Q: What is the target, and where does the binder sit?

A: It is a papain-family (peptidase C1A) protein from a flowering plant, possibly just one domain. The site spans several strands and their neighbouring loops.

Q: Here is the target sequence: MYPYQAKDGTCDSSKMNSPVVVIDGHENVPANDENALMKAVANQPVSVAIDAGGSSLQFYSEGVFTGDCGTELDHGVAIVGYGTTLDGTKYWIVKNSWGPEWGEEGYIRMQRRIDAEEGLCGIAMEASYPIKLSSDNPKRASVKDEL

And here is the starting 94-residue minibinder: RRDLRREFRRLRRELRRLAEQEGFEFDMDSDDDDDGGEASFSFRSDDRHMVFRLRVDGDDYRLKMEDEGDDDDDFYFFFLIVFAEIFIFLRRLR

This is the structural model for those sequences.
């Protein structure tokens, strides 16, 4: 059921019909495999961990980040896409959690398909995404109105 | 693990920082003993309530997540970042 029956089953969408979504599973992306990571990202945003302990990432402001960083994972972020610059540099589009004033409006483009299997800053080492198994509580307003 | 209590404290600190940055009220309860541990933590705002329940038993874990609120990509990204922090925590236990 794709529509949020909230807008069909409520008088005012601002009072929200907030369905409870139960997520009690997840899928791990095969580690150290940027091809698998690309396939996962093509289908949904993916949770990843990176090494953000160095100053290069903290001082990032724009462009495609190419290092330096290690693989001591200490910071969680989300990959939301990938692309290639006009000059042929491949990158991940990563949403960081350091606010909108850091980087490219809170995002960072990180070089993709580097020689190391772990990926830049270890981005391919611990990737996963939650599986939305189903709503145990169907869209609440719609269900209650129909009963 | 022998340092499970320390790792729960570290996770609490990281999640509180994330919550404060995004404007969520954060709450976390954790309990551990020689056999393992568990934590329940939540993020709440005027129109959103996310609850995580995590149980760790040796090398095994179980994670249940509930999210009550409007479908909004910004809240989904916050959820993903919390999810990533949980897996960093689990990796530190291995």
């Amino acid at each position: 059921m794709y529509p949020y029956q909230a807008k069909d089953g409520t008088c005012d969408s601002s009072k929200m019909n907030s369905p409870v979504v139960v997520i009690d599973g997840h899928e791990n992306v095969p580690a150290n495999d940027e091809n698998a990571l690309m396939k996962a990202v093509a289908n949904q945003p993916v949770s990843v961990a990176i090494d953000a302990g160095g100053s290069s990432l903290q001082f990032y402001s724009e462009g495609v980040f190419t290092g330096d960083c290690g693989t001591e994972l200490d910071h969680g972020v989300a990959i939301v896409g990938y692309g290639t610059t006009l000059d042929g540099t491949k990158y991940w589009i990563v949403k960081n959690s350091w606010g909108p004033e850091w980087g490219e409006e809170g995002y960072i483009r990180m070089q993709r398909r580097i020689d190391a299997e772990e990926g830049l800053c270890g981005i391919a080492m611990e990737a996963s995404y939650p599986i939305k198994l189903s709503s145990d509580n169907p869209k609440r307003a719609s269900v209650k109105d129909e009963l | 693990r022998r340092d499970l209590r320390r790792e729960f404290r570290r996770l609490r600190r990281e999640l509180r920082r994330l919550a404060e940055q995004e404007g969520f009220e954060f709450d976390m309860d954790s309990d551990d003993d020689d056999d393992g541990g568990e934590a329940s933590f939540s993020f709440r705002s005027d129109d959103r309530h996310m609850v995580f329940r995590l149980r760790v038993d040796g090398d095994d874990y179980r994670l249940k997540m509930e999210d009550e609120g409007d479908d909004d990509d910004d809240f989904y990204f916050f959820f993903l970042i919390v999810f990533a922090e949980i897996f960093i925590f689990l990796r530190r236990l291995r």

How do they meet?

A: The structures and outcomes here are all computed, with verdicts resting on predicted interface scores instead of measured affinities. The binder's fourth strand pairs with the backbone of target Val21 and Ile23. Its second helix lays mostly hydrophobic side chains across target His26, Pro45, Ala49 and Pro130.

Q: The first trial is p.Asp74Tyr. This binder aspartate, in the second helix, forms a salt bridge with target Lys95. What happens?

A: The variant is inferior by the score, so the starting design stays. Tyrosine finds no lasting partner, and losing the charge pair probably explains the cost.

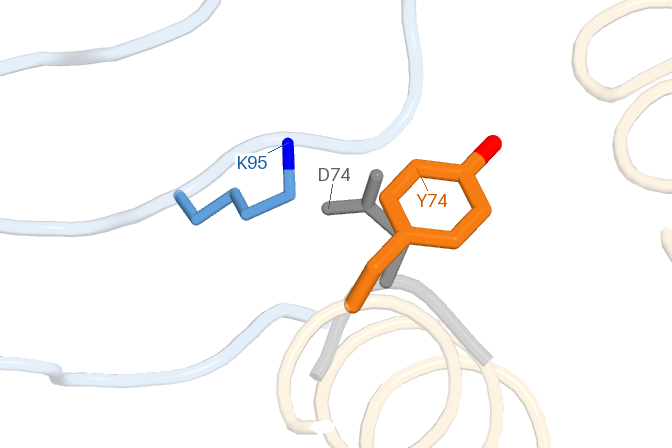
Binder p.Asp74Tyr is shown by target Lys95, with the old side chain gray, the new one orange and the target blue. In every panel, a dashed line is a polar contact in that particular model; the text goes by what most predictions agree on, which may be fewer bonds.

Q: What about p.Glu14Arg/p.Phe79Trp? Binder Glu14, in the first helix, has no stable contact, while Phe79, in the second, rests against target Ile23 and Pro130.

A: The pair is predicted to boost binding and is carried forward. The pose shifts, Arg14 hydrogen-bonds to target His75 and the backbone of target Asp74, and Trp79 touches Ile23. A long hydrogen-bond donor plausibly suits that spot better than an acid, but neither substitution can be credited alone.

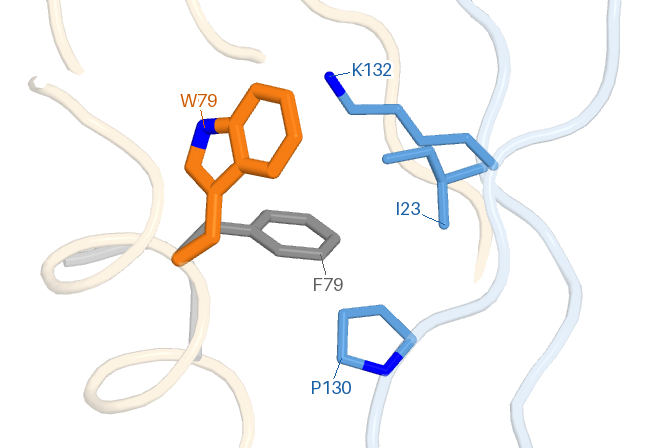
Binder p.Phe79Trp is shown with target Ile23, Pro130 and Lys132.

Q: And p.Arg10Met/p.Asp46Phe? Binder Arg10, in the first helix, now hydrogen-bonds to the backbone of target Asp74. Binder Asp46, in a loop, has no regular partner on the target.

A: This is inferior by the score to the best design so far and is dropped. Neither new residue engages the target. Methionine's side chain cannot donate the hydrogen bond, a likely cause, though an exposed phenylalanine may contribute.

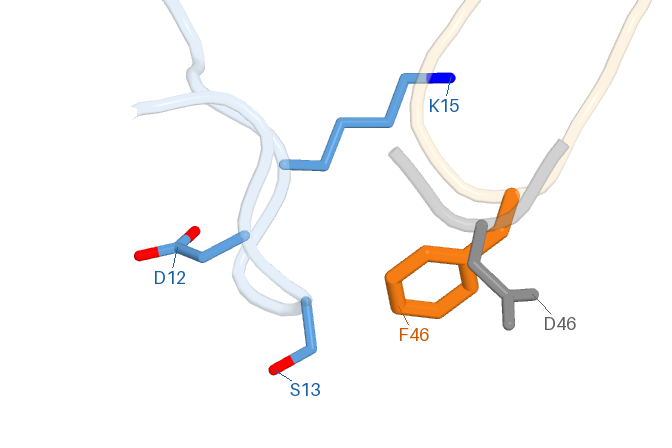
Binder p.Asp46Phe appears with target Asp12, Ser13 and Lys15.

Q: In the binder's second helix, Phe87 leans on target His26. How does p.Phe87Leu fare?

A: It is about level by the score, so Phe87 stays. Leucine only grazes target Ser47 and Ser128, while contacts rearrange elsewhere, notably around binder Phe77. The ring at position 87 seems dispensable.

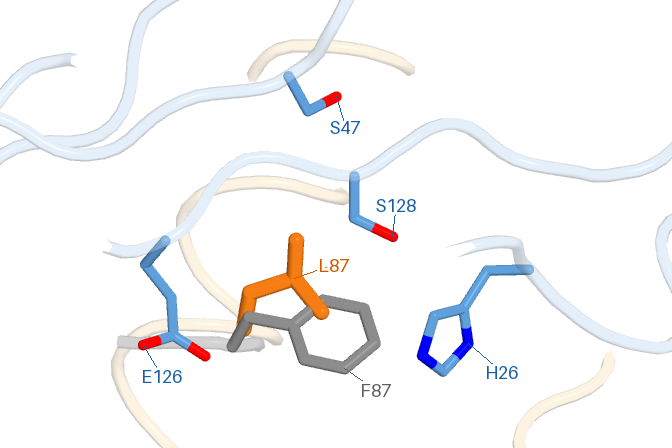
Binder p.Phe87Leu is drawn with target His26, Ser47, Glu126 and Ser128.

Q: Binder Lys64, on the fourth strand, lies against target Val22. What does p.Lys64Arg do?

A: Predicted binding hardly changes, and lysine is retained. Arginine keeps Val22 and also reaches target Leu147, but one long, positive side chain apparently serves as well as the other.

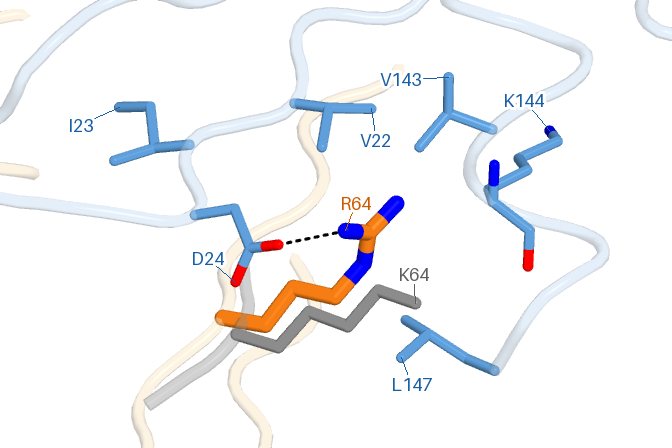
Binder p.Lys64Arg is shown with target residues including Val22, Asp24 and Leu147.

Q: On that strand, Tyr61 both touches and hydrogen-bonds to target His26. What about p.Tyr61Phe?

A: The score is essentially unchanged, so Tyr61 remains. Phenylalanine still meets His26 without the hydrogen bond, suggesting that the hydroxyl adds little.

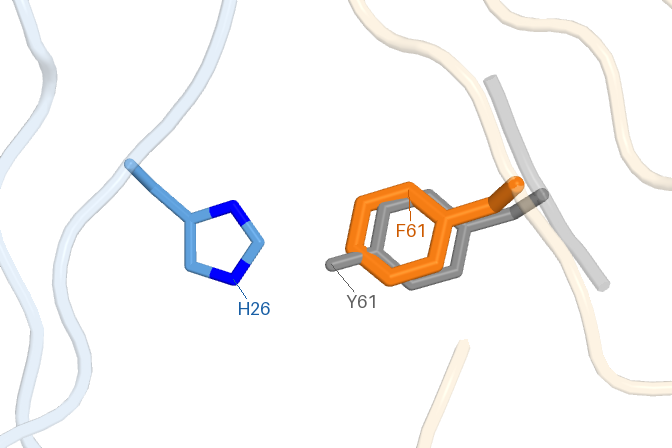
Binder p.Tyr61Phe appears beside target His26.

Q: And p.Tyr61His/p.Leu63Arg? This changes the same tyrosine along with its strand neighbour Leu63, which brushes target Ile23 and Asp24.

A: Together they are predicted to diminish binding greatly, and neither is kept. The pose shifts, His61 loses hold of the target, and Arg63 takes over the contact and hydrogen bond with His26. Losing the larger ring or putting a charge near hydrophobic packing could be responsible; this trial cannot separate them.

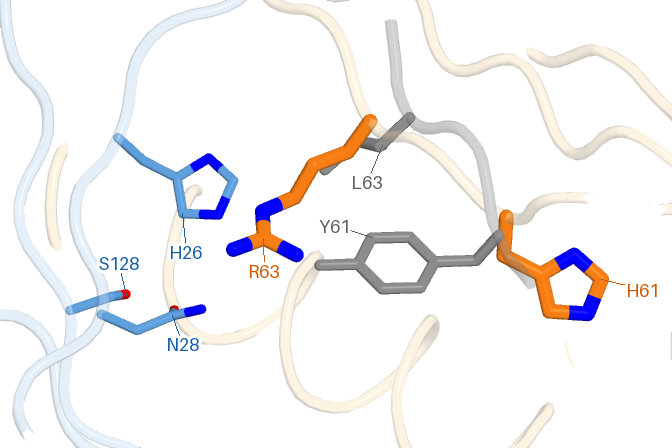
Binder p.Tyr61His/p.Leu63Arg is shown with target His26, Asn28 and Ser128.

Q: Binder Tyr76, in the second helix, sits against target Pro45 and Pro130. How does p.Tyr76Phe compare?

A: It roughly ties with the best design so far and is not adopted. Phenylalanine keeps only the Pro45 contact, so this hydroxyl also looks unimportant.

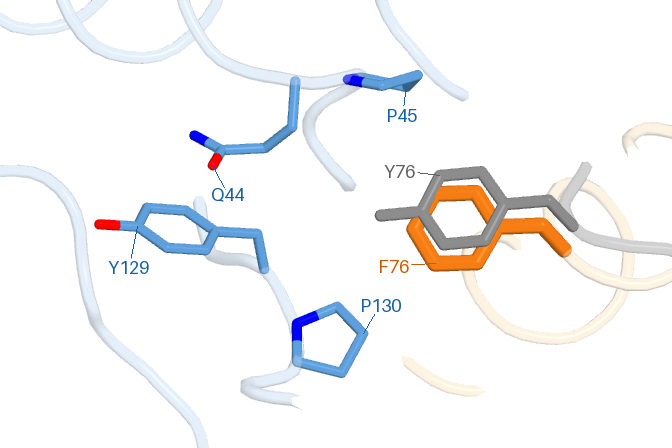
Binder p.Tyr76Phe is drawn with target Gln44, Pro45, Tyr129 and Pro130.

Q: Further along that helix, Ile88 nestles against target Ala49, Asp74 and His75. What follows from p.Ile88Trp?

A: It is far inferior by the score and is discarded. The prediction cannot place the binder reliably, so there are no new contacts to interpret. The bulky indole may simply not fit where isoleucine does.

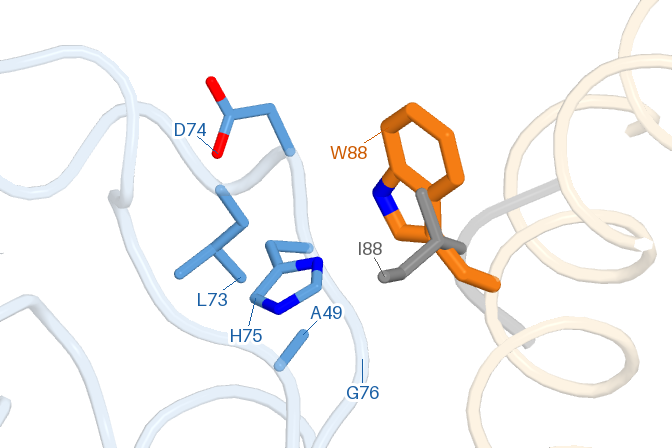
Binder p.Ile88Trp appears with target Ala49, Leu73, Asp74, His75 and Gly76.

Q: Binder Asp67, on the fourth strand, pairs backbone to backbone with target Val21. What about p.Asp67Ile?

A: This substitution is superior by the score and joins Arg14 and Trp79 in the best design so far. Isoleucine preserves the backbone bond and adds contact with target Ile23. A branched, hydrophobic residue favors strands and probably suits this nonpolar patch better than a charge. The second helix's contacts also adjust, with binder Phe77 trading target Ala78 for Pro45 and Val80, and Trp79 reaching target Pro130.

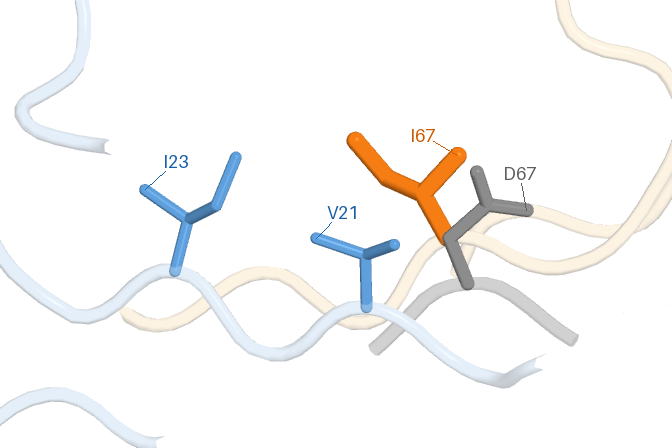
Binder p.Asp67Ile is shown with target Val21 and Ile23.

Q: In the binder loop after that strand, Gly69 skims target Pro19. How does p.Gly69Ala do?

A: It is predicted to diminish binding, so glycine stays. Alanine makes no persistent contact, and elsewhere binder Arg10 loses its hydrogen bond and binder Ala84 leaves target Ser47. The loop may need a backbone shape that glycine adopts more easily.

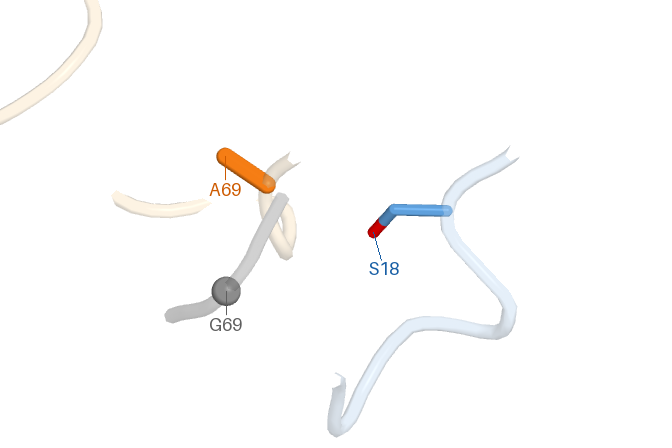
Binder p.Gly69Ala is drawn with target Ser18.

Q: What of the combination p.Lys64Arg/p.Gly69Ala? Binder Lys64 now touches target Asp24, with Gly69 still near target Pro19.

A: By the score it is inferior, and it is set aside. Arg64 meets target Val22, while Ala69 makes only glancing contact with Pro19. Alanine is the likelier culprit, since it is unfavorable alone and arginine is neutral in the earlier design.

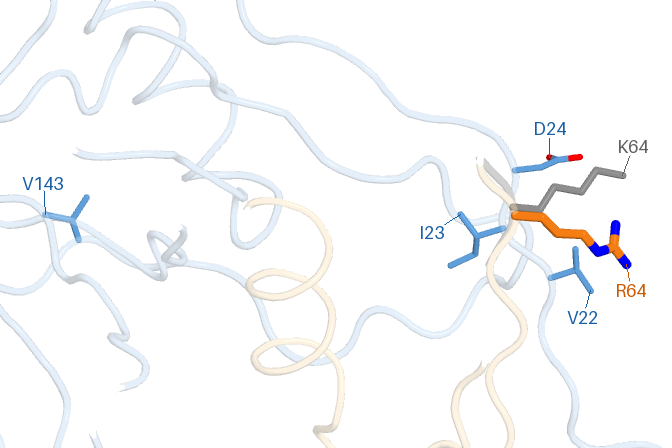
Binder p.Lys64Arg appears with target Val22, Ile23, Asp24 and Val143.

Q: And p.Lys64Arg/p.Asp71Gly, which replaces that lysine and a binder loop aspartate with no consistent target contact?

A: Predicted binding stays about the same, and neither is carried forward. Arg64 again exchanges target Asp24 for Val22, and Gly71 remains unengaged. That fits the idea that alanine causes the previous setback.

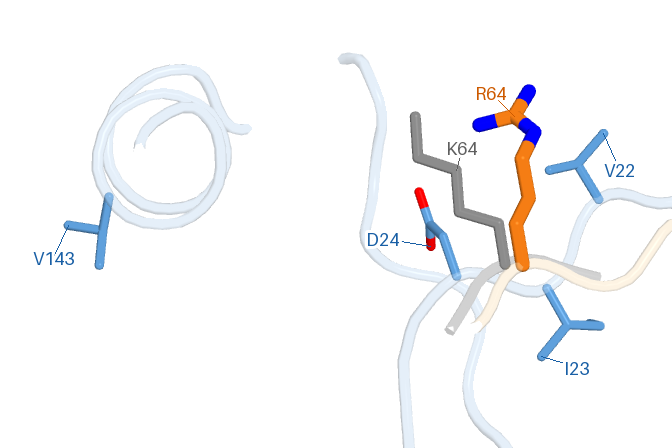
Binder p.Lys64Arg is shown near target Val22, Ile23, Asp24 and Val143.

Q: Binder Glu66, on the fourth strand, rests on target Val20. What does p.Glu66Thr bring?

A: There is no clear change by the score, so glutamate stays. Threonine lightly contacts target Val21 and Val22, suggesting that the long side chain is not essential. Binder Arg10 also loses its hydrogen bond here, so that loss need not always be costly.

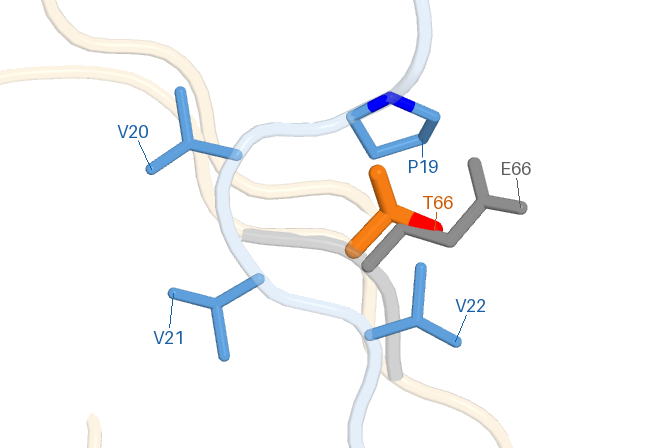
Binder p.Glu66Thr is drawn with target Pro19, Val20, Val21 and Val22.

Q: Binder Arg14 hydrogen-bonds to target His75 and the backbone of target Asp74. What happens with p.Arg14His?

A: Histidine is predicted to diminish binding, and arginine is kept. His14 scarcely reaches either partner, binder Arg10 loses its bond, and binder Tyr61 parts from target His26. Arginine's reach and donor groups probably matter, as neither histidine nor the original glutamate makes its bonds.

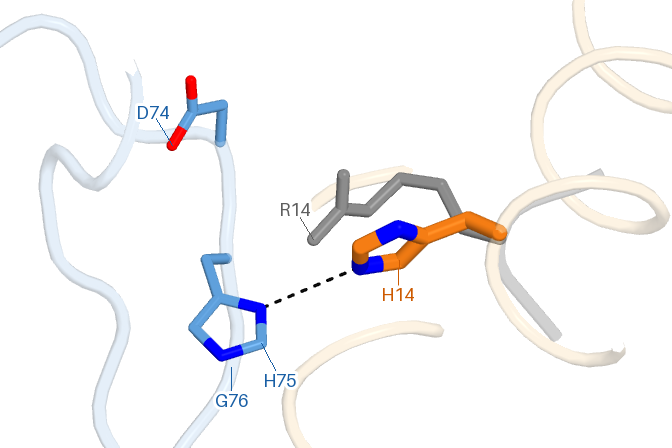
Binder p.Arg14His appears with target Asp74, His75 and Gly76.

Q: How about p.Leu18Gln/p.Glu85Trp? Binder Leu18, in the first helix, grazes target Ser97, and Glu85, in the second, hydrogen-bonds to the backbone of target Gly76.

A: The pair is far inferior by the score and is dropped. Gln18 still just brushes Ser97. Trp85 gives up the hydrogen bond and lies against target Asp74 and His75, while binder Arg10 and Arg14 lose their respective bonds to those residues. Tryptophan may crowd this polar patch, though its effect is not isolated.

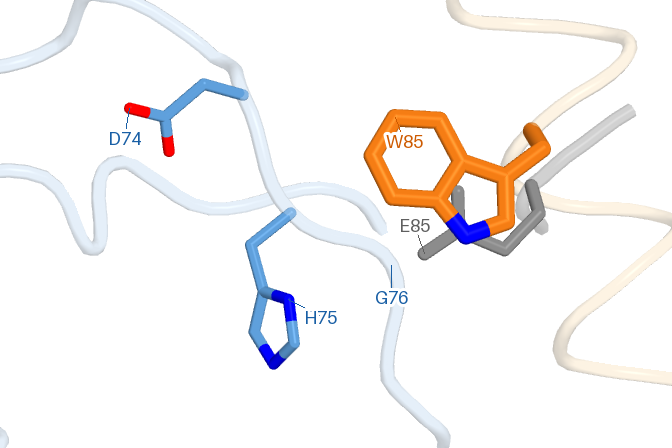
Binder p.Glu85Trp is shown with target Asp74, His75 and Gly76.

Q: Which design is best overall?

A: The one carrying p.Glu14Arg/p.Asp67Ile/p.Phe79Trp, which is superior to the start by the score and has a confidently predicted interface. Its sequence is: RRDLRREFRRLRRRLRRLAEQEGFEFDMDSDDDDDGGEASFSFRSDDRHMVFRLRVDGDDYRLKMEIEGDDDDDFYFFWLIVFAEIFIFLRRLR

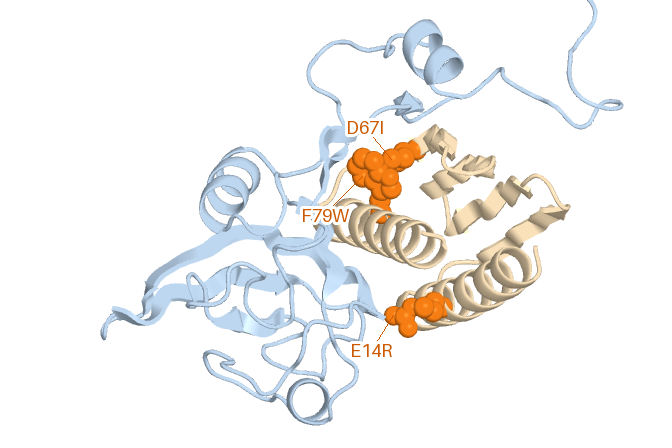
The whole final complex shows the target in pale blue and the binder in pale orange, with side chains that differ from the start as orange spheres.

Q: What does this target want from a binder?

A: The predictions favor a hydrophobic helix flanked by a paired strand and polar contacts. On the helix, binder Phe77, Trp79, Leu80 and Phe83 cover the surface around target Pro45 and Pro130, though no trial isolates their contributions. Binder position 88 prefers compact isoleucine to tryptophan.

On the strand, binder Met65 and Ile67 pair with the backbone of target Ile23 and Val21. Position 67 favors a branched hydrophobic residue, and position 61 accepts tyrosine or phenylalanine against target His26. Around target Asp74, His75 and Gly76, the predictions favor a long donor at binder position 14 and, less certainly, Arg10 and Glu85.

Modest substitutions at binder positions 64, 66, 76 and 87 make little predicted difference. The predictions argue against removing the acid at binder position 74, replacing Gly69, or adding bulk at 88 and possibly 85. They also disfavor combining histidine at 61 with arginine at 63.